Interviewer: The target is a DUF3617 domain-containing protein from Hyphomonas: MRRLVIGALCIVLTGHASGQEAITVNKGSWETTLSMVPELTMFGVRQDIDPEFEFTTECWASEEDTRLDVDTIGIDNCDVLDSRGSDNHLSFDLSCTMDDIELVGDALIVVAPDRNSLQGSMIIEGEAESVSIRMIGLFSGHKTGACTG

The starting binder is a nanobody, numbered sequentially along its chain: QVQLVESGGGLVQPGGSLRLSCAASGFTPGIKVMAWFRQAPGKEREGVSWLNIDSGSTTYVDSVKDRFTISRHNANNTVYLQMNMLKPEDTAIYYCAALNFNPGSSDWSFRYYWGQGTQVTVSS

A model of the two together, with the target as the first chain:
Amino acid sequence: MRRLVIGALCIVLTGHASGQEAITVNKGSWETTLSMVPELTMFGVRQDIDPEFEFTTECWASEEDTRLDVDTIGIDNCDVLDSRGSDNHLSFDLSCTMDDIELVGDALIVVAPDRNSLQGSMIIEGEAESVSIRMIGLFSGHKTGACTG
Amino acid sequence: QVQLVESGGGLVQPGGSLRLSCAASGFTPGIKVMAWFRQAPGKEREGVSWLNIDSGSTTYVDSVKDRFTISRHNANNTVYLQMNMLKPEDTAIYYCAALNFNPGSSDWSFRYYWGQGTQVTVSS
């Protein structure tokens, strides 16, 4: 039952709610940007660690490609603790393991009314060996047209 | 596979100087920080100095500012701690450390690698 243990607490409360919390977007070609911004602090002194940025172009052509819910959200080394939302936003708690440190926090994804763009954010925090870390993830995506080919 | 070996410790009088060396091998691209920690008898291990590998920026705990200097020799992956104006409270085992830290979403990692330590004793 290792996947049912999230950080310091095992939570199985959201099984019935997962069927209602999904957001959808329109099919097409999408450009997405993910930035991961670390805040690393040692003895009250912030260390400058460069953010990581990823830019991707994808074709979201199927209903599976265009639906986001707790079952389809994949963040490696993280477990989704809970979820809540509607047809235009989804929020959830996160418990993540990053080698020797555990990070906990939450995330939010919001879809524009026309379903041609979305934005998301997450904040997770933890402490180990006299270092505190706060990871801020920022995700955005927008449809650029029909998929080619 | 990261391996760190400290040297240069020893016995020195108050006001004296020592230079510690840390020979590093097996580096990966994820190593972002080289550091010196120390552990005095009966105390928890504490950070002393940090060197950001990419920017070259350095940070020091207040108690060693203006007395200790961390530096790196690029050609042989050696990190130094020049310790001047040593005081009895600087007596400790000094550890070289390397922090592997990848904030990228696909390969997150946060892991310290440690040397075995070198003793510094300021005579008292």

What does the site look like?

Designer: It is a hydrophobic face of strands, including target Met36, Pro38, Met42, Met98, Val131 and Met135, bordered by acidic residues such as Glu52, Glu54 and Asp100. The binder covers it mainly with Phe101, Pro103, Trp108 and Phe110 in CDR3, and Trp50 in CDR2. All structures and outcomes here are computed predictions about the interface, not measurements.

Interviewer: The first candidate changes binder phenylalanine 101 to leucine, serine 105 to asparagine, serine 106 to arginine and phenylalanine 110 to asparagine. What happens?

Designer: Predicted binding is far weaker than for the parent, the best design so far, and no reliable pose emerges. In the parent, both binder phenylalanines lie against target Met98 and its hydrophobic neighbors, so losing both rings probably matters more than changing the peripheral serines.

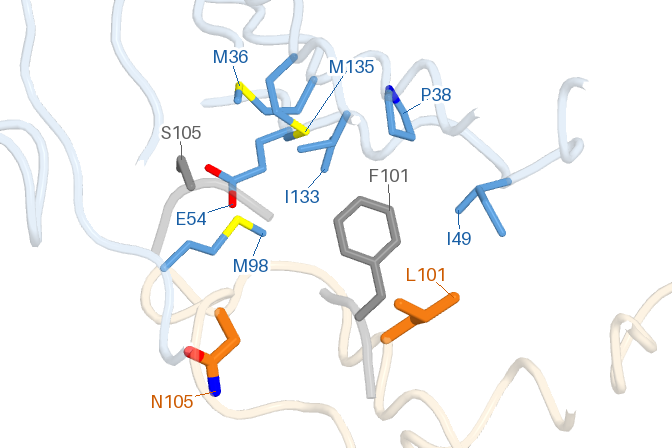
Phenylalanine 101 to leucine and serine 105 to asparagine, overlaid on the parent's pose near target Met98 and Glu54, with old side chains gray, new ones orange and target residues blue. Only one of the repeated predictions is pictured each time, with dashes for its possible hydrogen bonds; only those that persist from model to model count as bonds in the text.

Interviewer: What about leucine 99 to tyrosine, serine 105 to methionine and tyrosine 112 to tryptophan?

Designer: Predicted binding is about the same, so the parent stays. Binder Tyr99 and Trp112 reach target Met42 and Val131, and binder Met105 settles against target Leu34 and Met36. But the pose shifts and other contacts disappear, perhaps cancelling the gains.

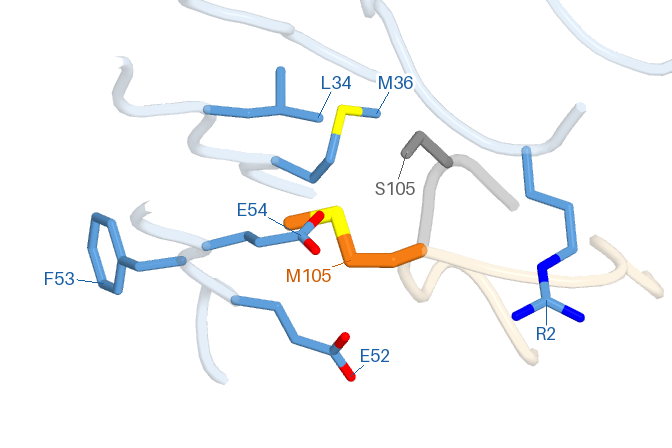
Serine 105 to methionine, with target Leu34, Met36 and Glu54.

Interviewer: And threonine 59 to valine, proline 103 to serine, arginine 111 to proline and tyrosine 112 to isoleucine?

Designer: The calculation strongly disfavors it and finds no dependable pose. The parent's Pro103 rests on target Pro38 and Met135, and its Arg111 on target Asp99 and Asp100. Moving a rigid proline within CDR3 could reshape the loop, though no mutation is isolated.

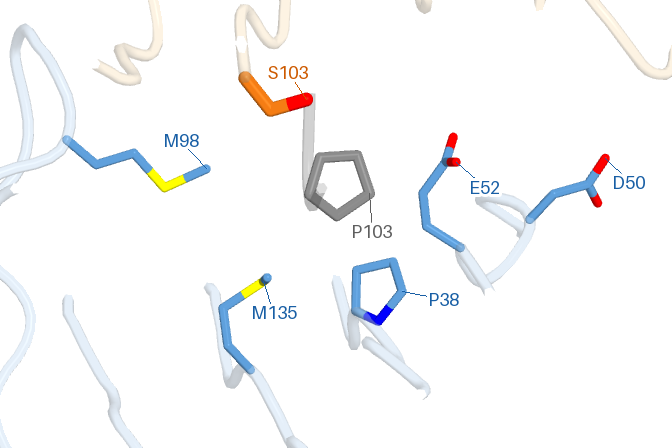
Proline 103 to serine, overlaid on the parent's pose near target Pro38, Glu52 and Met135.

Interviewer: How about proline 103 to leucine with tyrosine 112 to arginine?

Designer: It underperforms in silico, and its placement is uncertain. Leucine may be too bulky beside target Pro38, or the loss of the tyrosine ring against target Glu129 may be responsible.

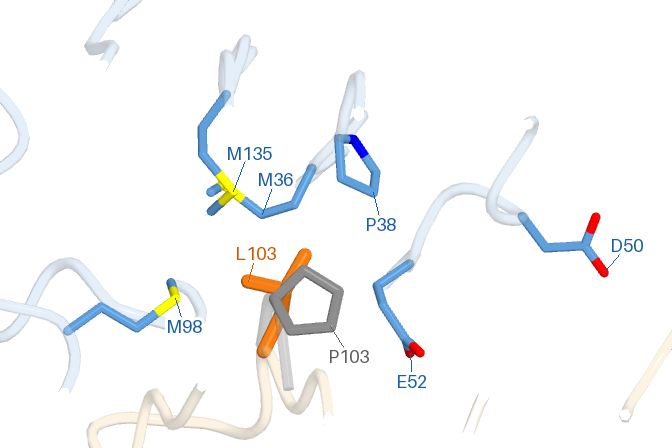
Proline 103 to leucine, with target Pro38, Glu52 and Met135.

Interviewer: Take asparagine 52 to leucine, proline 103 to valine, tryptophan 108 to methionine and tyrosine 112 to tryptophan.

Designer: This is a better predicted binder and becomes the parent. Binder Leu52 trades a hydrogen bond to target Asp48's backbone for contact with target Gln47. Binder Val103 adds target Met36, and binder Trp112 reaches target Met42. Binder Met108 keeps only target Met98 from the tryptophan's broad patch, so that large ring seems dispensable in this combination.

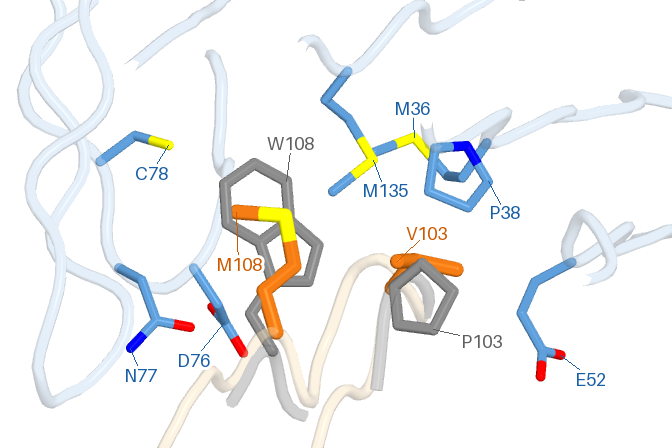
Tryptophan 108 to methionine and proline 103 to valine, with target Met36, Pro38 and Cys78.

Interviewer: What comes of valine 33 to isoleucine, in CDR1, with valine 103 to proline?

Designer: Predicted binding is stronger, and both are carried forward. The contacts don't explain it: binder Ile33 touches target Met42 as valine does, the restored proline gives up target Met36, and binder Ser105 loses its hydrogen bonds to target Glu54.

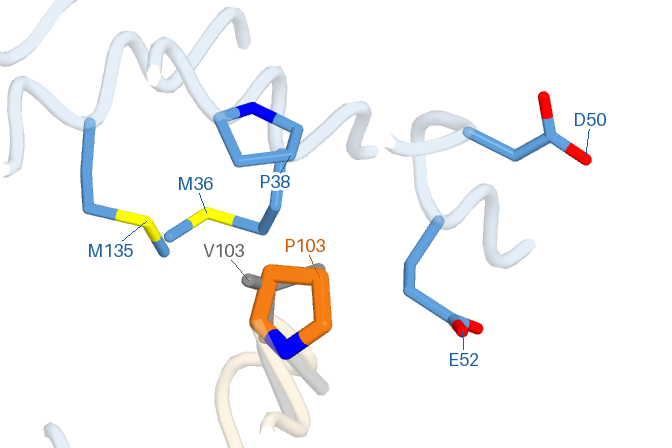
Valine 103 to proline, with target Met36, Pro38 and Met135.

Interviewer: And leucine 52 to arginine, proline 103 to tyrosine, methionine 108 to phenylalanine and tryptophan 112 to aspartate?

Designer: That is a much poorer predicted binder, with no trustworthy pose. Tyrosine may crowd the proline's spot by target Pro38, while aspartate replaces a ring on target Met42 with a negative charge near an acidic rim.

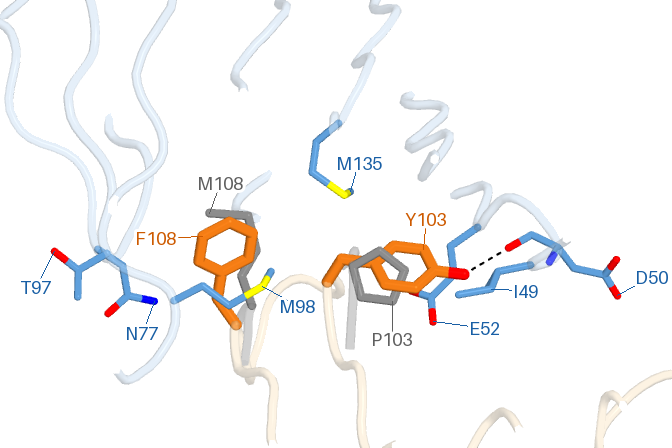
Proline 103 to tyrosine and methionine 108 to phenylalanine, with target Glu52, Met98 and Met135.

Interviewer: What of threonine 59 to arginine, phenylalanine 101 to glycine, aspartate 107 to threonine and methionine 108 to isoleucine?

Designer: It underperforms badly in silico and cannot be placed with confidence. The parent's Phe101 spans target Pro38, Leu40, Ile49, Met98, Ile133 and Met135. Glycine offers that surface no side chain, making it the likeliest cause among these mutations.

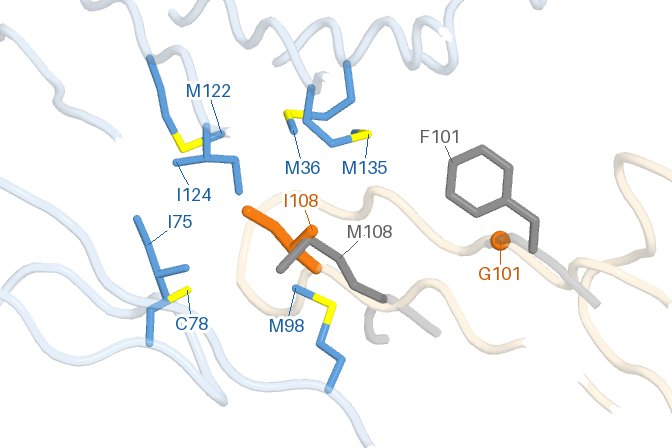
Methionine 108 to isoleucine and phenylalanine 101 to glycine, with target Met36, Met98 and Met135.

Interviewer: Suppose we change threonine 59 to valine, serine 105 to asparagine, serine 106 to methionine and phenylalanine 110 to tyrosine.

Designer: Predicted binding is much weaker, without a credible pose. The parent's Thr59 touches target Val45, its serines graze the edge of the site, and its Phe110 lies on target Ile101 and Val131. These contacts single out no cause.

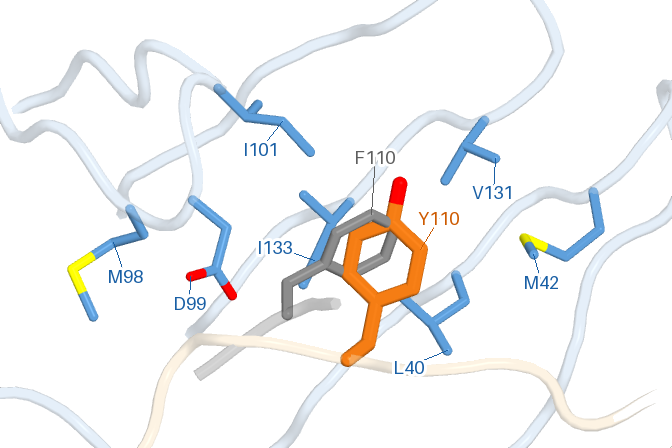
Phenylalanine 110 to tyrosine, with target Met98, Ile101 and Val131.

Interviewer: How do leucine 52 to tyrosine and serine 106 to asparagine fare?

Designer: The pair is disfavored by the calculation. Binder Tyr52 gains contact with target Ile49, but binder Trp50 loses its hydrogen bond to target Gln47, and binder Asn106 hardly reaches the target. The added ring may disturb its CDR2 neighbor.

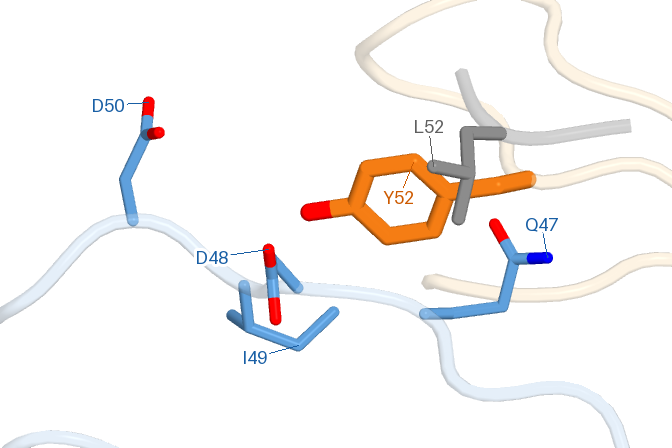
Leucine 52 to tyrosine, with target Gln47, Asp48 and Ile49.

Interviewer: And tryptophan 50 to threonine, asparagine 102 to phenylalanine, serine 105 to asparagine and methionine 108 to leucine?

Designer: It is a poorer predicted binder. Binder Thr50 keeps most of the tryptophan's partners and binder Phe102 meets target Glu52, but the pose shifts. Binder Leu108 and Phe101 both come away from target Met98, which plausibly loosens the hydrophobic center.

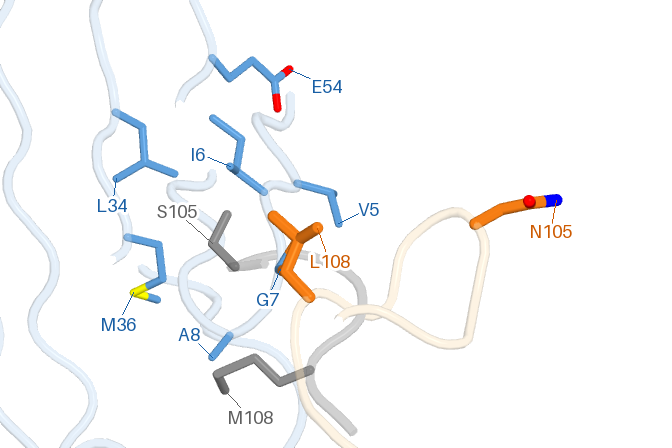
Methionine 108 to leucine and serine 105 to asparagine, with target Val5, Ala8, Met36 and Glu54.

Interviewer: What about phenylalanine 101 to isoleucine with phenylalanine 110 to leucine?

Designer: Predicted binding is far weaker. Binder Ile101 retains only target Pro38 and Leu40, and binder Leu110 leaves target Met98 and Val131. Both remain hydrophobic, so the size and flat shape of the rings appear to matter, at one position or both.

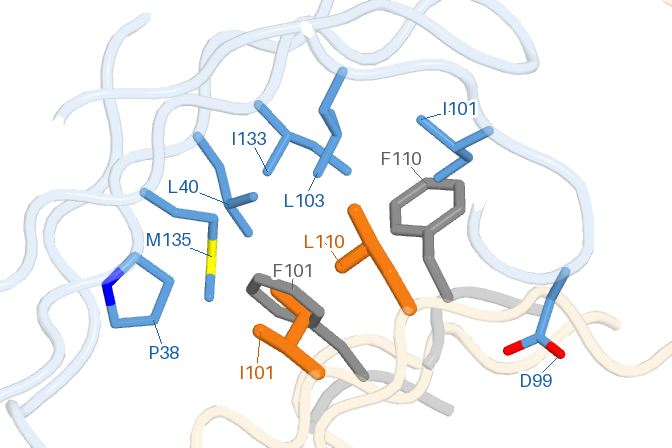
Phenylalanine 110 to leucine and phenylalanine 101 to isoleucine, with target Pro38, Leu40 and Ile133.

Interviewer: Consider threonine 59 to asparagine, glycine 104 to serine and serine 105 to aspartate.

Designer: This candidate underperforms in silico. Binder Asn59 swaps contact with target Val45 for a hydrogen bond to target Gln47, and binder Ser104 adds little. Binder Asp105 touches target Leu34 but sits near target Glu54, where like charges probably repel.

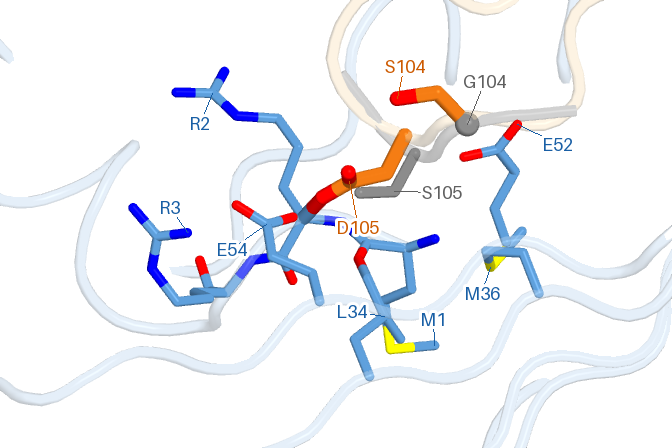
Serine 105 to aspartate and glycine 104 to serine, with target Leu34, Glu52 and Glu54.

Interviewer: And glycine 104 to arginine, serine 105 to alanine and tryptophan 112 to leucine?

Designer: The calculation favors it, and it becomes the parent. Where glycine makes little contact, binder Arg104 forms salt bridges with target Glu52 and Glu54. Binder Ala105 rests on target Met36 and hydrogen-bonds to target Glu54 through its backbone, while binder Leu112 only brushes the surface. Charge pairing is a likely contributor, though it isn't tested alone.

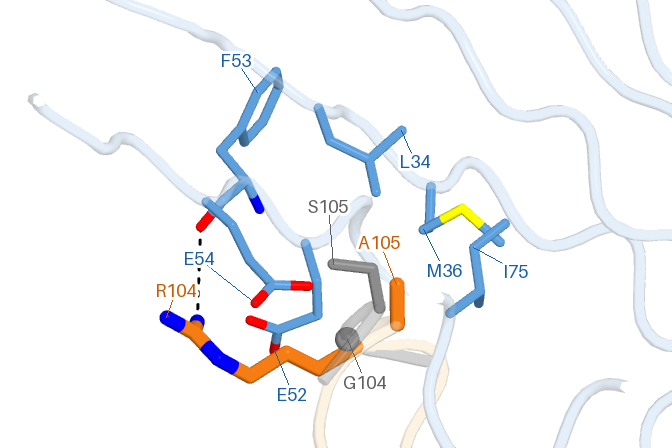
Serine 105 to alanine and glycine 104 to arginine, with target Met36, Glu52 and Glu54.

Interviewer: What happens with proline 103 to alanine and phenylalanine 110 to tyrosine?

Designer: It outperforms the parent in silico and replaces it. Both residues keep their predecessors' partners, including the backbone hydrogen bonds from binder position 110 to target Asp99 and Asp100, so the contacts leave the gain unexplained. Tyrosine evidently can fit here, despite its presence in an earlier disfavored combination.

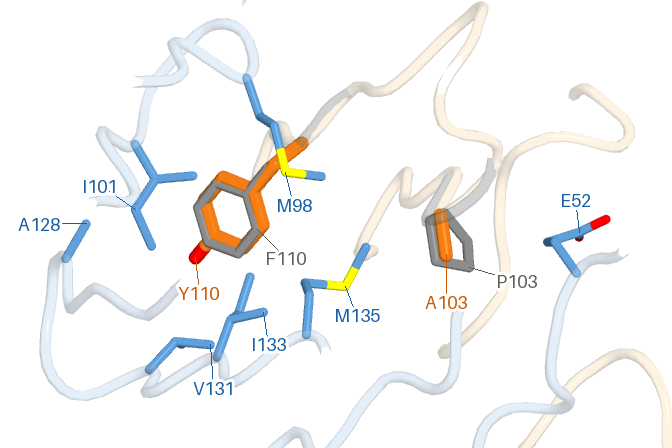
Phenylalanine 110 to tyrosine and proline 103 to alanine, with target Glu52, Met98, Val131 and Met135.

Interviewer: How about isoleucine 33 to tryptophan, tryptophan 50 to isoleucine, alanine 105 to leucine and tyrosine 110 to tryptophan?

Designer: That is a far poorer predicted binder. Binder Leu105 gains hydrophobic contacts, but binder Trp33 and Ile50 both leave target Gln47. Binder Trp110 loses the backbone hydrogen bonds, and both it and binder Phe101 part from target Met98. The added bulk may unseat the loop.

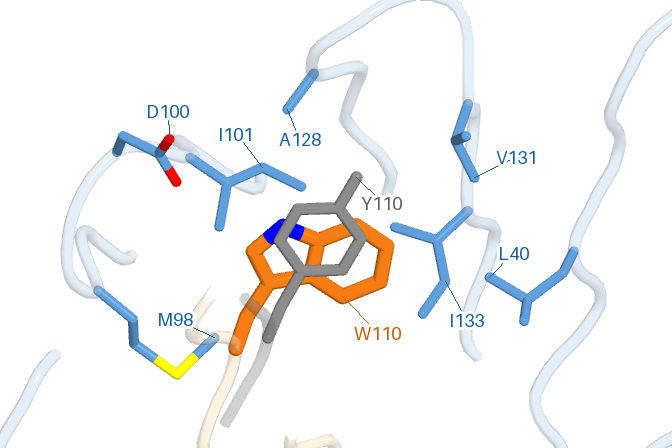
Tyrosine 110 to tryptophan, with target Leu40, Met98, Asp100 and Val131.

Interviewer: Which design is best overall?

Designer: The candidate that introduces binder Ala103 and Tyr110, which also carries Ile33, Leu52, Arg104, Ala105, Met108 and Leu112. Its predicted binding is far stronger than the starting design's, with a confidently modelled interface: QVQLVESGGGLVQPGGSLRLSCAASGFTPGIKIMAWFRQAPGKEREGVSWLLIDSGSTTYVDSVKDRFTISRHNANNTVYLQMNMLKPEDTAIYYCAALNFNARASDMSYRLYWGQGTQVTVSS

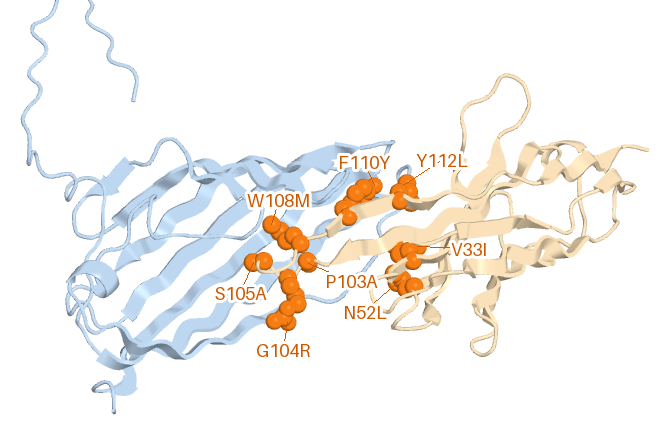
The final complex, with the target pale blue, the binder pale orange and side chains that differ from the start as orange spheres.

Interviewer: So what does this target want from a binder?

Designer: The predictions favor two aromatic rings around target Met98: phenylalanine at binder position 101, and tyrosine or phenylalanine at 110, with its backbone bonded to target Asp99 and Asp100. They favor a compact nonpolar residue at binder 103, arginine at 104 facing target Glu52 and Glu54, alanine at 105 and methionine at 108. Binder Ile33 and Trp50 cover the patch around target Met42.

The calculation disfavors candidates that shrink the two rings, put bulk at binder 103 or add negative charge by the acidic rim. Because the mutations come in groups, each of these preferences is an inference.